User: A histidine sits on a helix of small ribosomal subunit protein bS20, from Spirochaetota, where the loops of an antibody Fv gather around it.

The target is: MEGDLASKNLSAEKRHRQSERRRIHNKSVKSALRTCVKKLVNAVHEKDKTAAETYMRELTKQFDTAARKGIIKLNTAARKKSRMQKLVNTLMA

The starting Fv is: VH: QVQLVQSGAEVKKPGASVKVSCKASGYAEDLPGLHWVRQAPGQGLEWMGRIIIFVDYTKYAPRLQDRVTMTRDTSTSTVYMELSSLRSEDTAVYYCAREIFKVEDYWGQGTTVTVSS VL: DVVMTQSPLSLPVTLGQPASISCKSSQSGTSSSSSKSLNWFQQRPGQSPRRLIYEASNKDSGVPDRFSGSGSGTDFTLKISRVEAEDVGVYYCMQTYSSESTFGQGTRLEIK

Computed backbone of the complex, before any changes:
Amino acid sequence: MEGDLASKNLSAEKRHRQSERRRIHNKSVKSALRTCVKKLVNAVHEKDKTAAETYMRELTKQFDTAARKGIIKLNTAARKKSRMQKLVNTLMA
Amino acid sequence: QVQLVQSGAEVKKPGASVKVSCKASGYAEDLPGLHWVRQAPGQGLEWMGRIIIFVDYTKYAPRLQDRVTMTRDTSTSTVYMELSSLRSEDTAVYYCAREIFKVEDYWGQGTTVTVSS
Amino acid sequence: DVVMTQSPLSLPVTLGQPASISCKSSQSGTSSSSSKSLNWFQQRPGQSPRRLIYEASNKDSGVPDRFSGSGSGTDFTLKISRVEAEDVGVYYCMQTYSSESTFGQGTRLEIK
Repeated sequence: MEGDLASKNLSAEKRHRQSERRRIHNKSVKSALRTCVKKLVNAVHEKDKTAAETYMRELTKQFDTAARKGIIKLNTAARKKSRMQKLVNTLMA
Repeated sequence: QVQLVQSGAEVKKPGASVKVSCKASGYAEDLPGLHWVRQAPGQGLEWMGRIIIFVDYTKYAPRLQDRVTMTRDTSTSTVYMELSSLRSEDTAVYYCAREIFKVEDYWGQGTTVTVSS
Repeated sequence: DVVMTQSPLSLPVTLGQPASISCKSSQSGTSSSSSKSLNWFQQRPGQSPRRLIYEASNKDSGVPDRFSGSGSGTDFTLKISRVEAEDVGVYYCMQTYSSESTFGQGTRLEIK
């Protein structure tokens, strides 16, 4: 019967579907990270301290989550958070 | 000390594109961002847009947003401004300038772009 | 779109006399800090622009004491208490409270 060959084909097809869903998810997460950055930068340029502090906290959470899940590297997340905090600090100064 | 050094003068025909570079040196990571500003002969200053070197952020003047693209190369601390579908009214001096909060401002030396038949 | 309107556009002045330049915006920043988010620039003949005043009233480093800025909301003023020959040039205001900055048309200061 075709059970062993069908099982191997189903396993390979399942791994391909999982890999593709992960790739699409990772693109979506990276796009959301860029949106967080844009919101924060706009708030800083508009001199909105409350929004900037709120968006900085949200950005930090999303970058940390993305790094923990391996979607971005830990060093990449650390650098971007540091640069964004420096930008926020120019508003407070 | 931050210095902004721009690419040299350009002569272009209508319909072409131009790409101007601006290299930031010194403490470029301390800059919140760079503006692009142009000045047609005998005219005032026109803000074109803003880019931040070390993050993925751009904002363009609405009047130019369909024709302007600003990019960066973080490894060389260089930003680029590209203007497409050039017309004679795009003849101007193009400046890069660092974003100006509570710190000394810096302007590039300017890049003359001439659009003529 | 925020429109910045300067007056006068041409300002002939006698050496040693005061000068005043007005800048009015079509919209105001809504927070206390954004209501003062306006900069003044000087462009001397043949030079790149340079910032004189940031956040309506703060002088940049190296700007002479004779320059002062004031205003908030929609009405801003740059004053020169005693004009000197080196002050010849074009002066621009620029709003910075929105993510899309805009310049005024410029005021050409000349010595009579």

How do they meet?

Reply: All the structures and binding effects here come from computation, with nothing measured in a laboratory. Numbering runs sequentially along each chain, not by an antibody scheme. That histidine is target His45, contacted by heavy-chain Arg50, Glu99 and Phe101. The second heavy-chain loop lies across target Val41, Arg83 and Met84, while the light chain reaches target Lys47.

User: Heavy-chain Phe101 rests against target His45, and light-chain Ser33 hydrogen-bonds to the backbone of target Lys47. Do Phe101→Ser and Ser33→Gln disrupt association?

Reply: No, predicted association is about the same, so the starting design remains the current lead. Gln33 leans on target Lys47, while Ser101 has no lasting contact. The bonds from heavy-chain Asp30 to target Lys86 and heavy-chain Glu99 to target His45 disappear, perhaps offset by light-chain Ser99 settling against target Asn42.

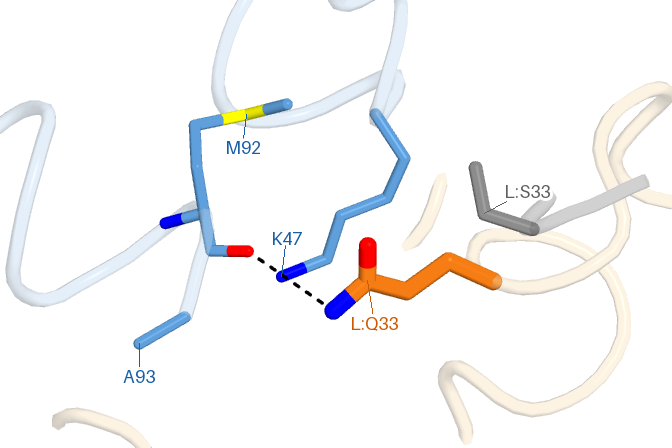
Light-chain Ser33→Gln, old side chain gray and new orange, with target Lys47, Met92 and Ala93 in blue. These views use one predicted model apiece and draw its polar contacts as dashes; only those that persist from model to model count as bonds in the text.

User: Light-chain Ser31 grazes target Lys47, and light-chain Ser99 grazes target Asn42 and Glu46. Do Ser31→Thr and Ser99→Thr weaken or strengthen binding?

Reply: Neither; modelled binding is roughly steady. Thr31 hydrogen-bonds to the target's Lys47 backbone, and Thr99, a methyl group larger, fits closer against its neighbours. These contacts bring no evident advantage, and neither replacement is kept.

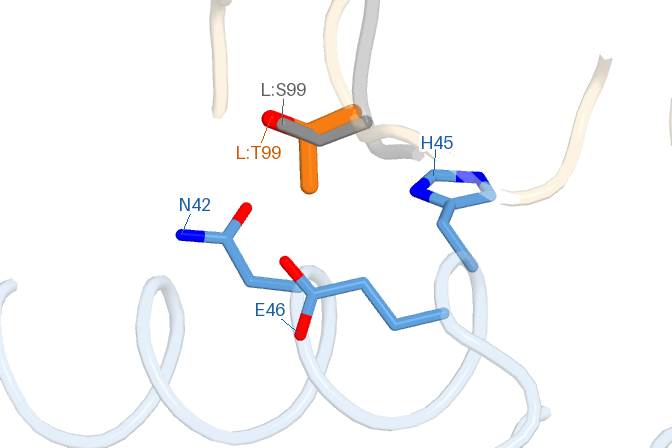
Light-chain Ser99→Thr with target Asn42, His45 and Glu46.

User: Heavy-chain Glu99 packs against and hydrogen-bonds to target His45, which light-chain Thr96 just brushes. Which direction does binding move with Glu99→Leu and Thr96→Ser?

Reply: Downward, in the prediction, and no reliable structure emerges. Leucine cannot supply glutamate's hydrogen bond, but either replacement could be responsible.

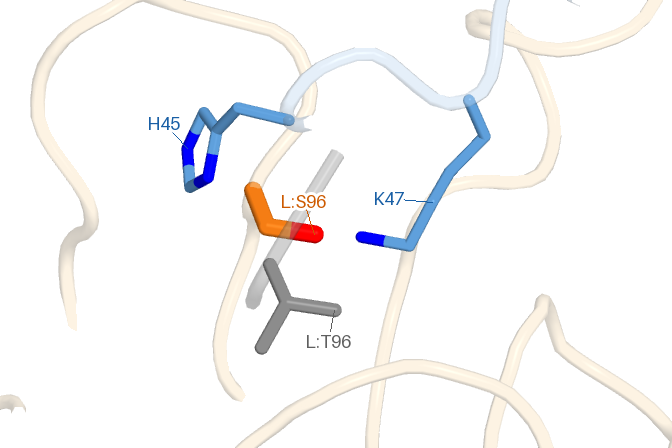
Light-chain Thr96→Ser with target His45 and Lys47.

User: Heavy-chain Phe54 lies against target Arg83. What is your verdict on Phe54→Val, again with light-chain Thr96→Ser: help, hindrance or neither?

Reply: A predicted hindrance. The Fv's placement is uncertain, so contacts cannot explain it. Thr96→Ser is shared with the previous design, which makes it a suspect.

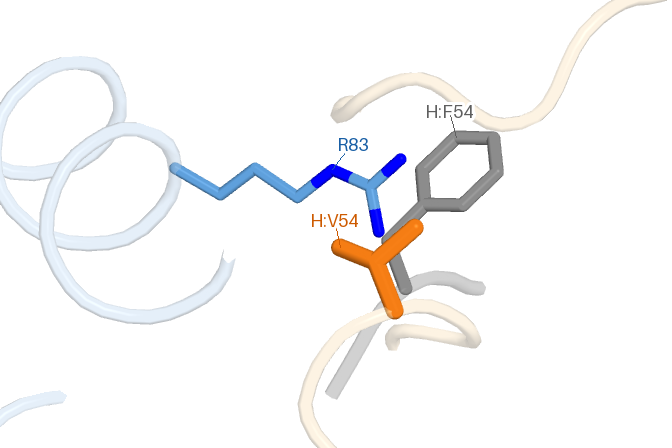
Heavy-chain Phe54→Val with target Arg83.

User: Heavy-chain Tyr57 covers target Lys38 and Val41 and hydrogen-bonds to target Asn42. Heavy-chain Lys102 bonds to the backbone of target Ala93. Would Tyr57→Arg with Lys102→Arg mature affinity?

Reply: No, the pair erodes computed affinity and leaves the geometry unresolved. Trading an aromatic ring for a positive charge near target Lys38 may be unfavorable.

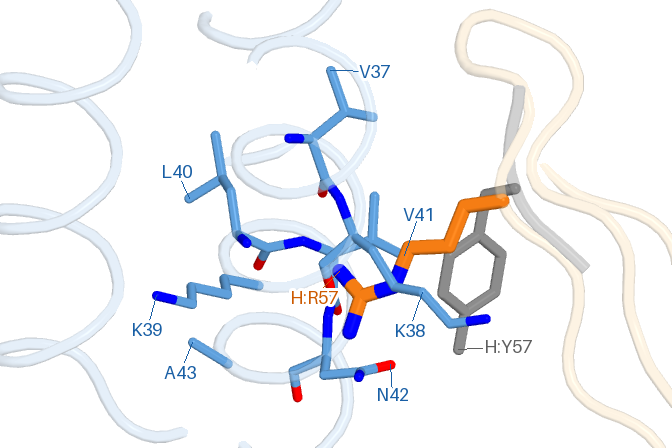
Heavy-chain Tyr57→Arg, laid onto the earlier design's pose, with target Lys38, Val41 and Asn42.

User: True or false: at those same sites near target Val41 and His45, heavy-chain Tyr57→Asp with light-chain Thr96→Ser costs some binding.

Reply: True, a loss is predicted, with no trustworthy contacts to inspect. Aspartate could complement target Lys38 in charge but probably covers Val41 poorly. Thr96→Ser again clouds the attribution.

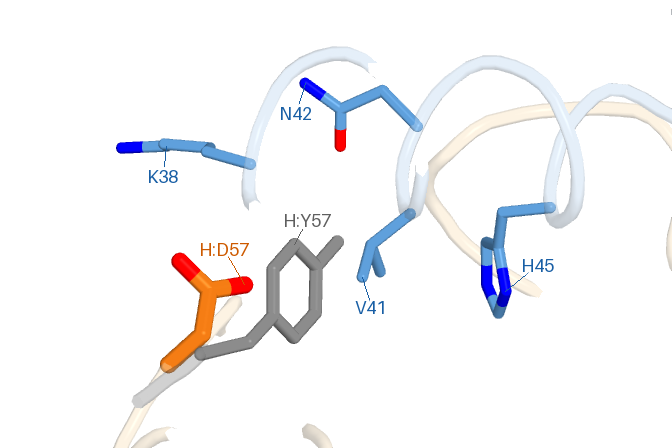
Heavy-chain Tyr57→Asp with target Lys38, Val41, Asn42 and His45.

User: Heavy-chain Glu29 forms a salt bridge with target Arg83, and heavy-chain Glu99 bonds to target His45. Do Glu29→Trp and Glu99→Tyr disrupt association?

Reply: Yes, association is expected to suffer. No dependable arrangement appears, but bulky aromatics in place of these acids plausibly sacrifice polar pairing and crowd the interface.

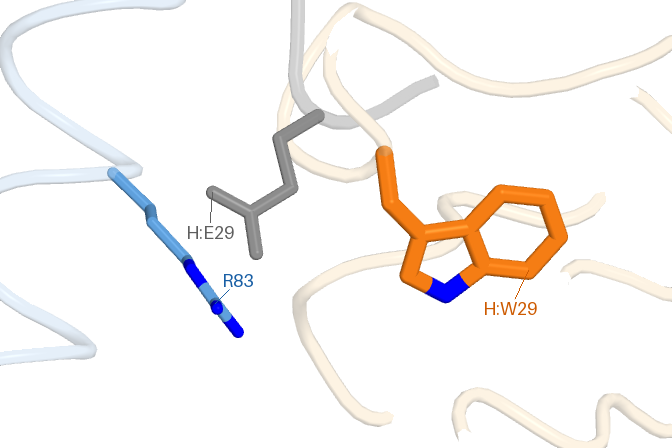
Heavy-chain Glu29→Trp with target Arg83.

User: Heavy-chain Val55 touches target Val37 and Met84, near where heavy-chain Tyr57 covers target Val41. Do Val55→Met and Tyr57→Leu weaken or strengthen binding?

Reply: They weaken it in the model, and the complex is poorly defined. Hydrophobicity alone may not substitute for tyrosine's flat ring, though methionine could also contribute.

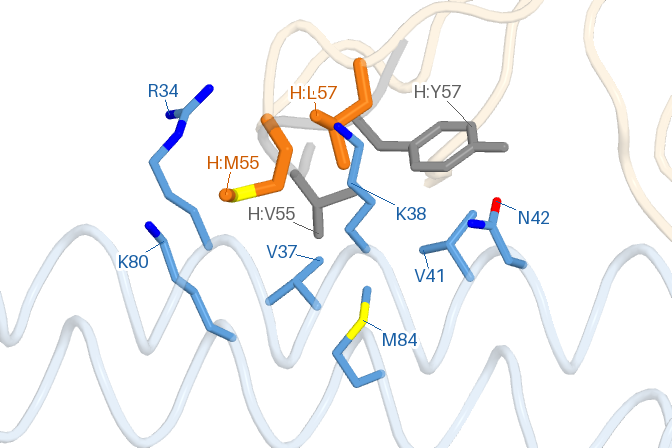
Heavy-chain Tyr57→Leu and Val55→Met with target Val37, Lys38, Val41 and Met84.

User: Heavy-chain Arg50 presses on and hydrogen-bonds to target His45, which light-chain Thr96 skims. Which way does binding move with Arg50→Lys and Thr96→Asp?

Reply: Downward, as computed, without a clear docking position. Lysine keeps the charge but lacks arginine's flat guanidinium group, which may suit the histidine ring. Burying an aspartate nearby could also be costly.

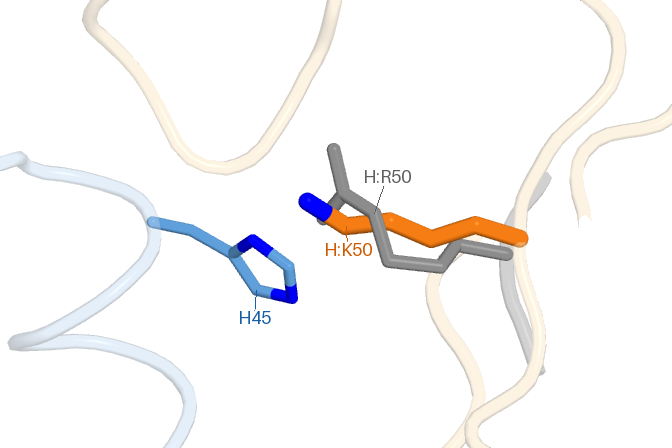
Heavy-chain Arg50→Lys with target His45.

User: Back to the heavy-chain partners of target Arg83 and Val41: are Glu29→Asp and Tyr57→His a help, a hindrance or neither?

Reply: A hindrance, by prediction. The contacts are uncertain, but both side chains become shorter and might no longer reach their partners.

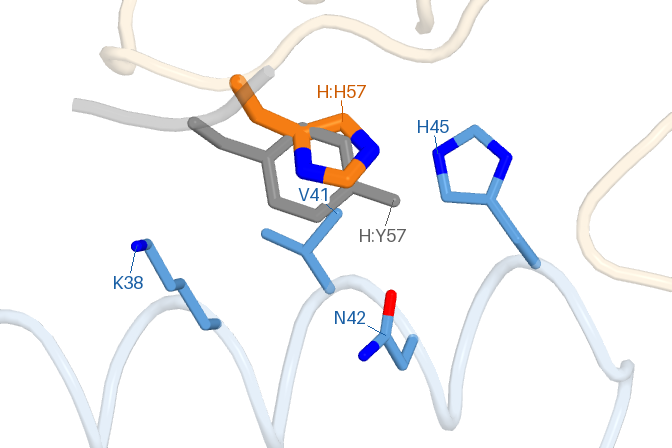
Heavy-chain Tyr57→His with target Lys38, Val41, Asn42 and His45.

User: Light-chain Ser37 sits against target Lys47, which light-chain Glu55 scarcely reaches. Would Ser37→Gln with Glu55→Asp count as affinity-maturing?

Reply: No, predicted affinity stays about flat, and neither is kept. The structure is too uncertain to show how they are accommodated.

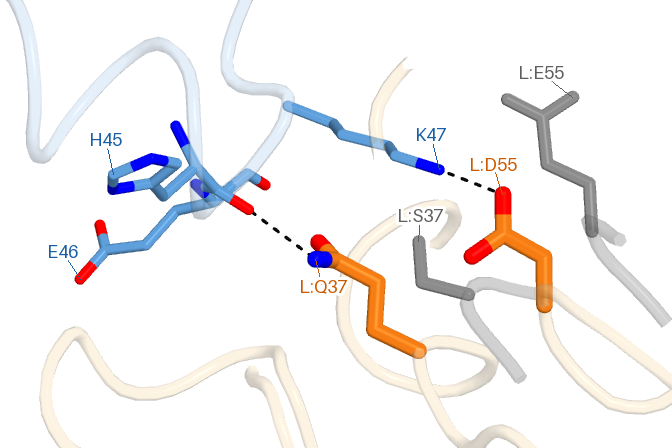
Light-chain Ser37→Gln and Glu55→Asp with target His45, Glu46 and Lys47.

User: True or false: heavy-chain Lys102→Thr alone, at the contact with target Ala93, costs binding.

Reply: False; modelled binding is roughly retained, although the pose is doubtful. The long, charged side chain seems dispensable. The starting design is still the current lead.

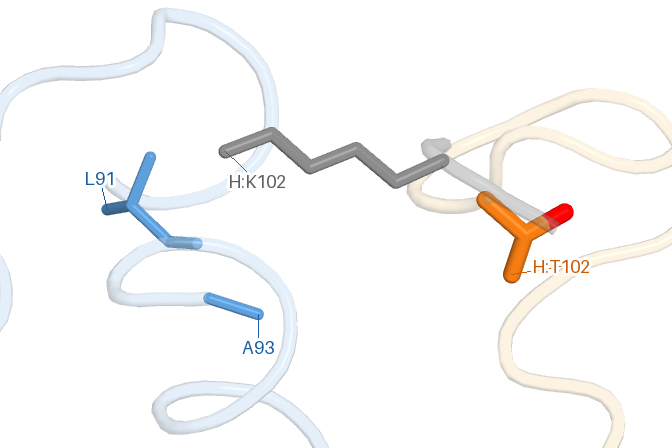
Heavy-chain Lys102→Thr with target Leu91 and Ala93.

User: Heavy-chain Leu31 has no stable target contact, and light-chain Ser99 only brushes target Asn42 and Glu46. Do Leu31→Tyr and Ser99→Gly disrupt association?

Reply: No, predicted association improves, and this design becomes the current lead. Neither new residue gains contacts itself. Elsewhere, heavy-chain Phe54 adds a backbone hydrogen bond with target Arg83, light-chain Lys36 meets target Lys47, and light-chain Ser37 meets target Glu46. The loops may be settling differently, though neither replacement can be credited alone.

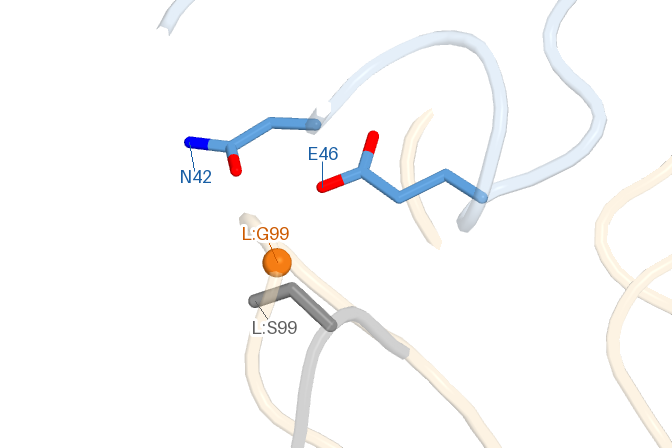
Light-chain Ser99→Gly with target Asn42 and Glu46.

User: In this lead, heavy-chain Gly33 lightly touches target His45, and heavy-chain Phe54 holds target Arg83. Do Gly33→Phe and Phe54→Val weaken or strengthen binding?

Reply: They weaken predicted binding greatly, with no credible pose. A phenyl ring where glycine has no side chain may collide with the target helix or distort its own loop.

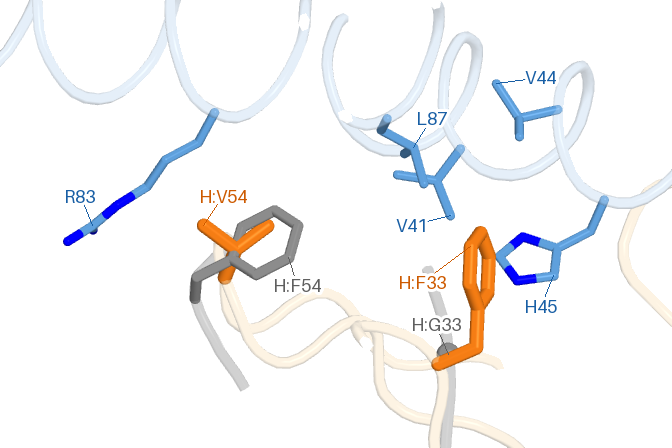
Heavy-chain Phe54→Val and Gly33→Phe, laid onto the earlier design's pose, with target Val44, His45, Arg83 and Leu87.

User: Heavy-chain Val103 makes no persistent target contact. Where does binding go when Val103→Gly accompanies heavy-chain Phe54→Val, beside target Arg83?

Reply: Upward, in the model, and both join the current lead. Val54 loses the ring's packing but keeps the backbone bond to target Arg83. Heavy-chain Val55 now rests on that arginine and makes a backbone hydrogen bond with target Lys80, while heavy-chain Tyr31 reaches target Leu87. Smaller residues may let their neighbours approach, but Phe54→Val also appears in weaker designs, so the credit belongs to the pair.

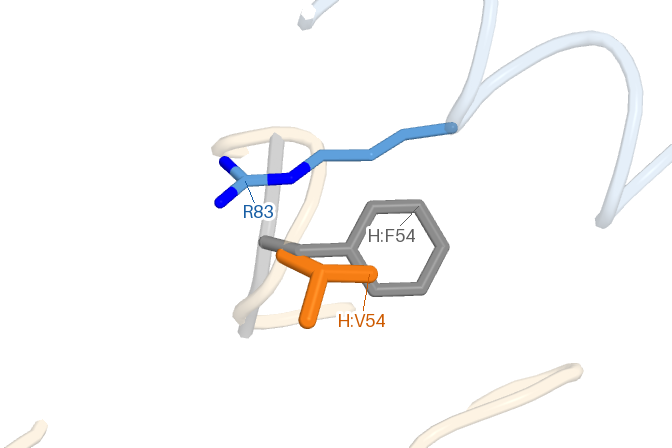
Heavy-chain Phe54→Val with target Arg83.

User: Heavy-chain Gly33 now has no consistent target contact, and light-chain Tyr97 skims target Glu46. Would Gly33→Phe with Tyr97→Arg mature affinity?

Reply: No, expected affinity falls sharply, and the Fv cannot be placed reliably. Both large losses share Gly33→Phe, suggesting little room there, although that replacement is never tested alone.

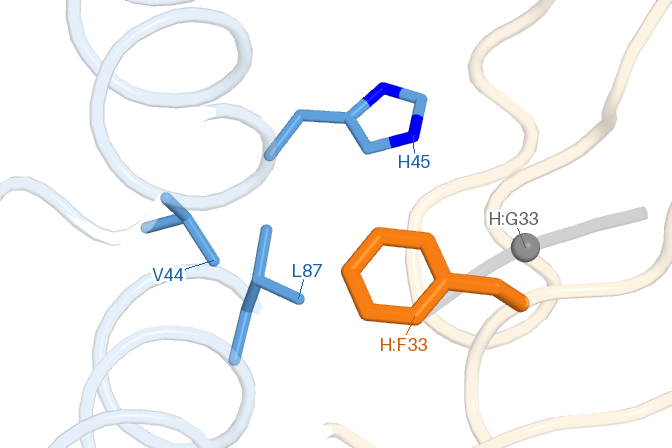
Heavy-chain Gly33→Phe with target Val44, His45 and Leu87.

User: Heavy-chain Val55 nestles against target Arg83 and Met84, with its backbone bond to target Lys80. True or false: Val55→Leu costs binding.

Reply: False; it gains predicted binding and gives the new current lead. Leucine keeps the same partners, and its extra carbon probably fills the space by target Met84 better. The gain comes even though heavy-chain Tyr57 loses its hydrogen bond to target Asn42.

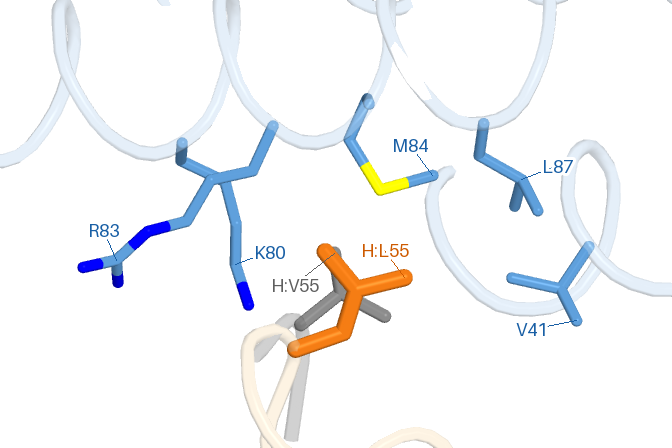
Heavy-chain Val55→Leu with target Val41, Lys80, Arg83, Met84 and Leu87.

User: Light-chain Ser37 lies against target Glu46. What is your verdict on Ser37→Thr together with heavy-chain Leu55→Val, beside target Arg83 and Met84?

Reply: A computed hindrance, so the current lead stands. Both positions keep their partners. Heavy-chain Tyr57 regains its bond to target Asn42, while heavy-chain Arg50 loses its bond to target His45. This fits a preference for leucine, though threonine may play a part.

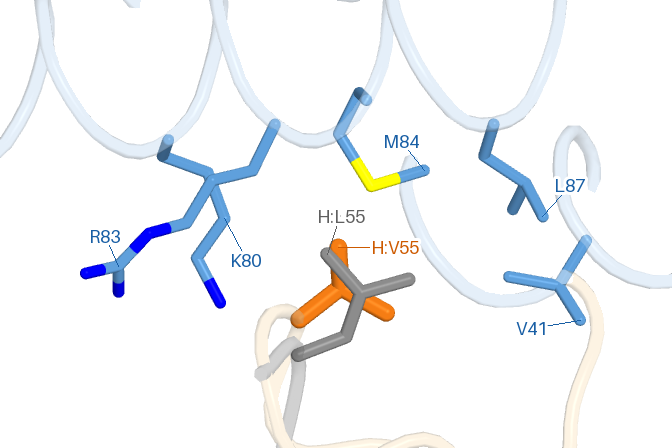
Heavy-chain Leu55→Val with target Val41, Lys80, Arg83, Met84 and Leu87.

User: Which design is best overall?

Reply: The one carrying heavy-chain Leu31→Tyr, Phe54→Val, Val55→Leu and Val103→Gly, plus light-chain Ser99→Gly. It is predicted to bind far better than the start, with moderate confidence in its interface.

Its sequence is: VH: QVQLVQSGAEVKKPGASVKVSCKASGYAEDYPGLHWVRQAPGQGLEWMGRIIIVLDYTKYAPRLQDRVTMTRDTSTSTVYMELSSLRSEDTAVYYCAREIFKGEDYWGQGTTVTVSS VL: DVVMTQSPLSLPVTLGQPASISCKSSQSGTSSSSSKSLNWFQQRPGQSPRRLIYEASNKDSGVPDRFSGSGSGTDFTLKISRVEAEDVGVYYCMQTYSGESTFGQGTRLEIK

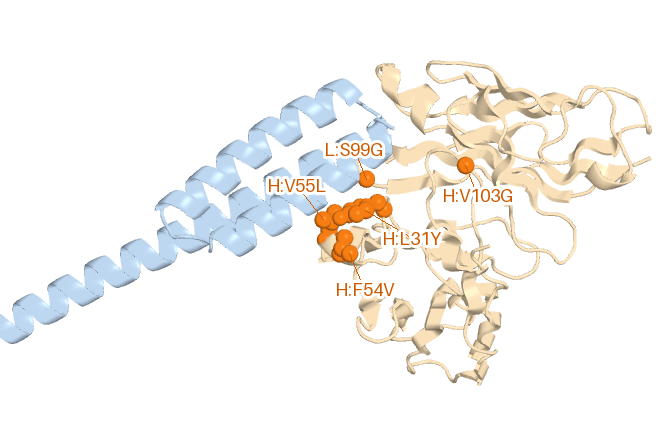
The whole final complex, target pale blue and binder pale orange, with side chains that differ from the start as orange spheres.

User: What does this target want from a binder?

Reply: The predictions favor surrounding target His45 with heavy-chain Arg50 for hydrogen bonding, the backbone of heavy-chain Pro32, and light-chain Thr96. Heavy-chain Phe101 joins them and extends to target Val44, Thr90 and Leu91, although an early design tolerates serine there.

Around target Arg83, Met84 and Leu87, they favor nonpolar packing and backbone hydrogen bonds, supplied by heavy-chain Tyr31, Val54 and Leu55. Only the leucine's benefit is shown in isolation. Heavy-chain Tyr57 seems to matter more for its ring against target Val41 than for its hydrogen bond. At target Glu46 and Lys47, polar light-chain residues, including Lys36, Ser37 and the salt-bridging Glu55, form an apparently more tolerant edge.

The predictions argue most strongly against bulk at heavy-chain Gly33. They also discourage replacing heavy-chain Glu29, Arg50, Tyr57 or Glu99, or light-chain Thr96, though all these warnings rest on paired replacements.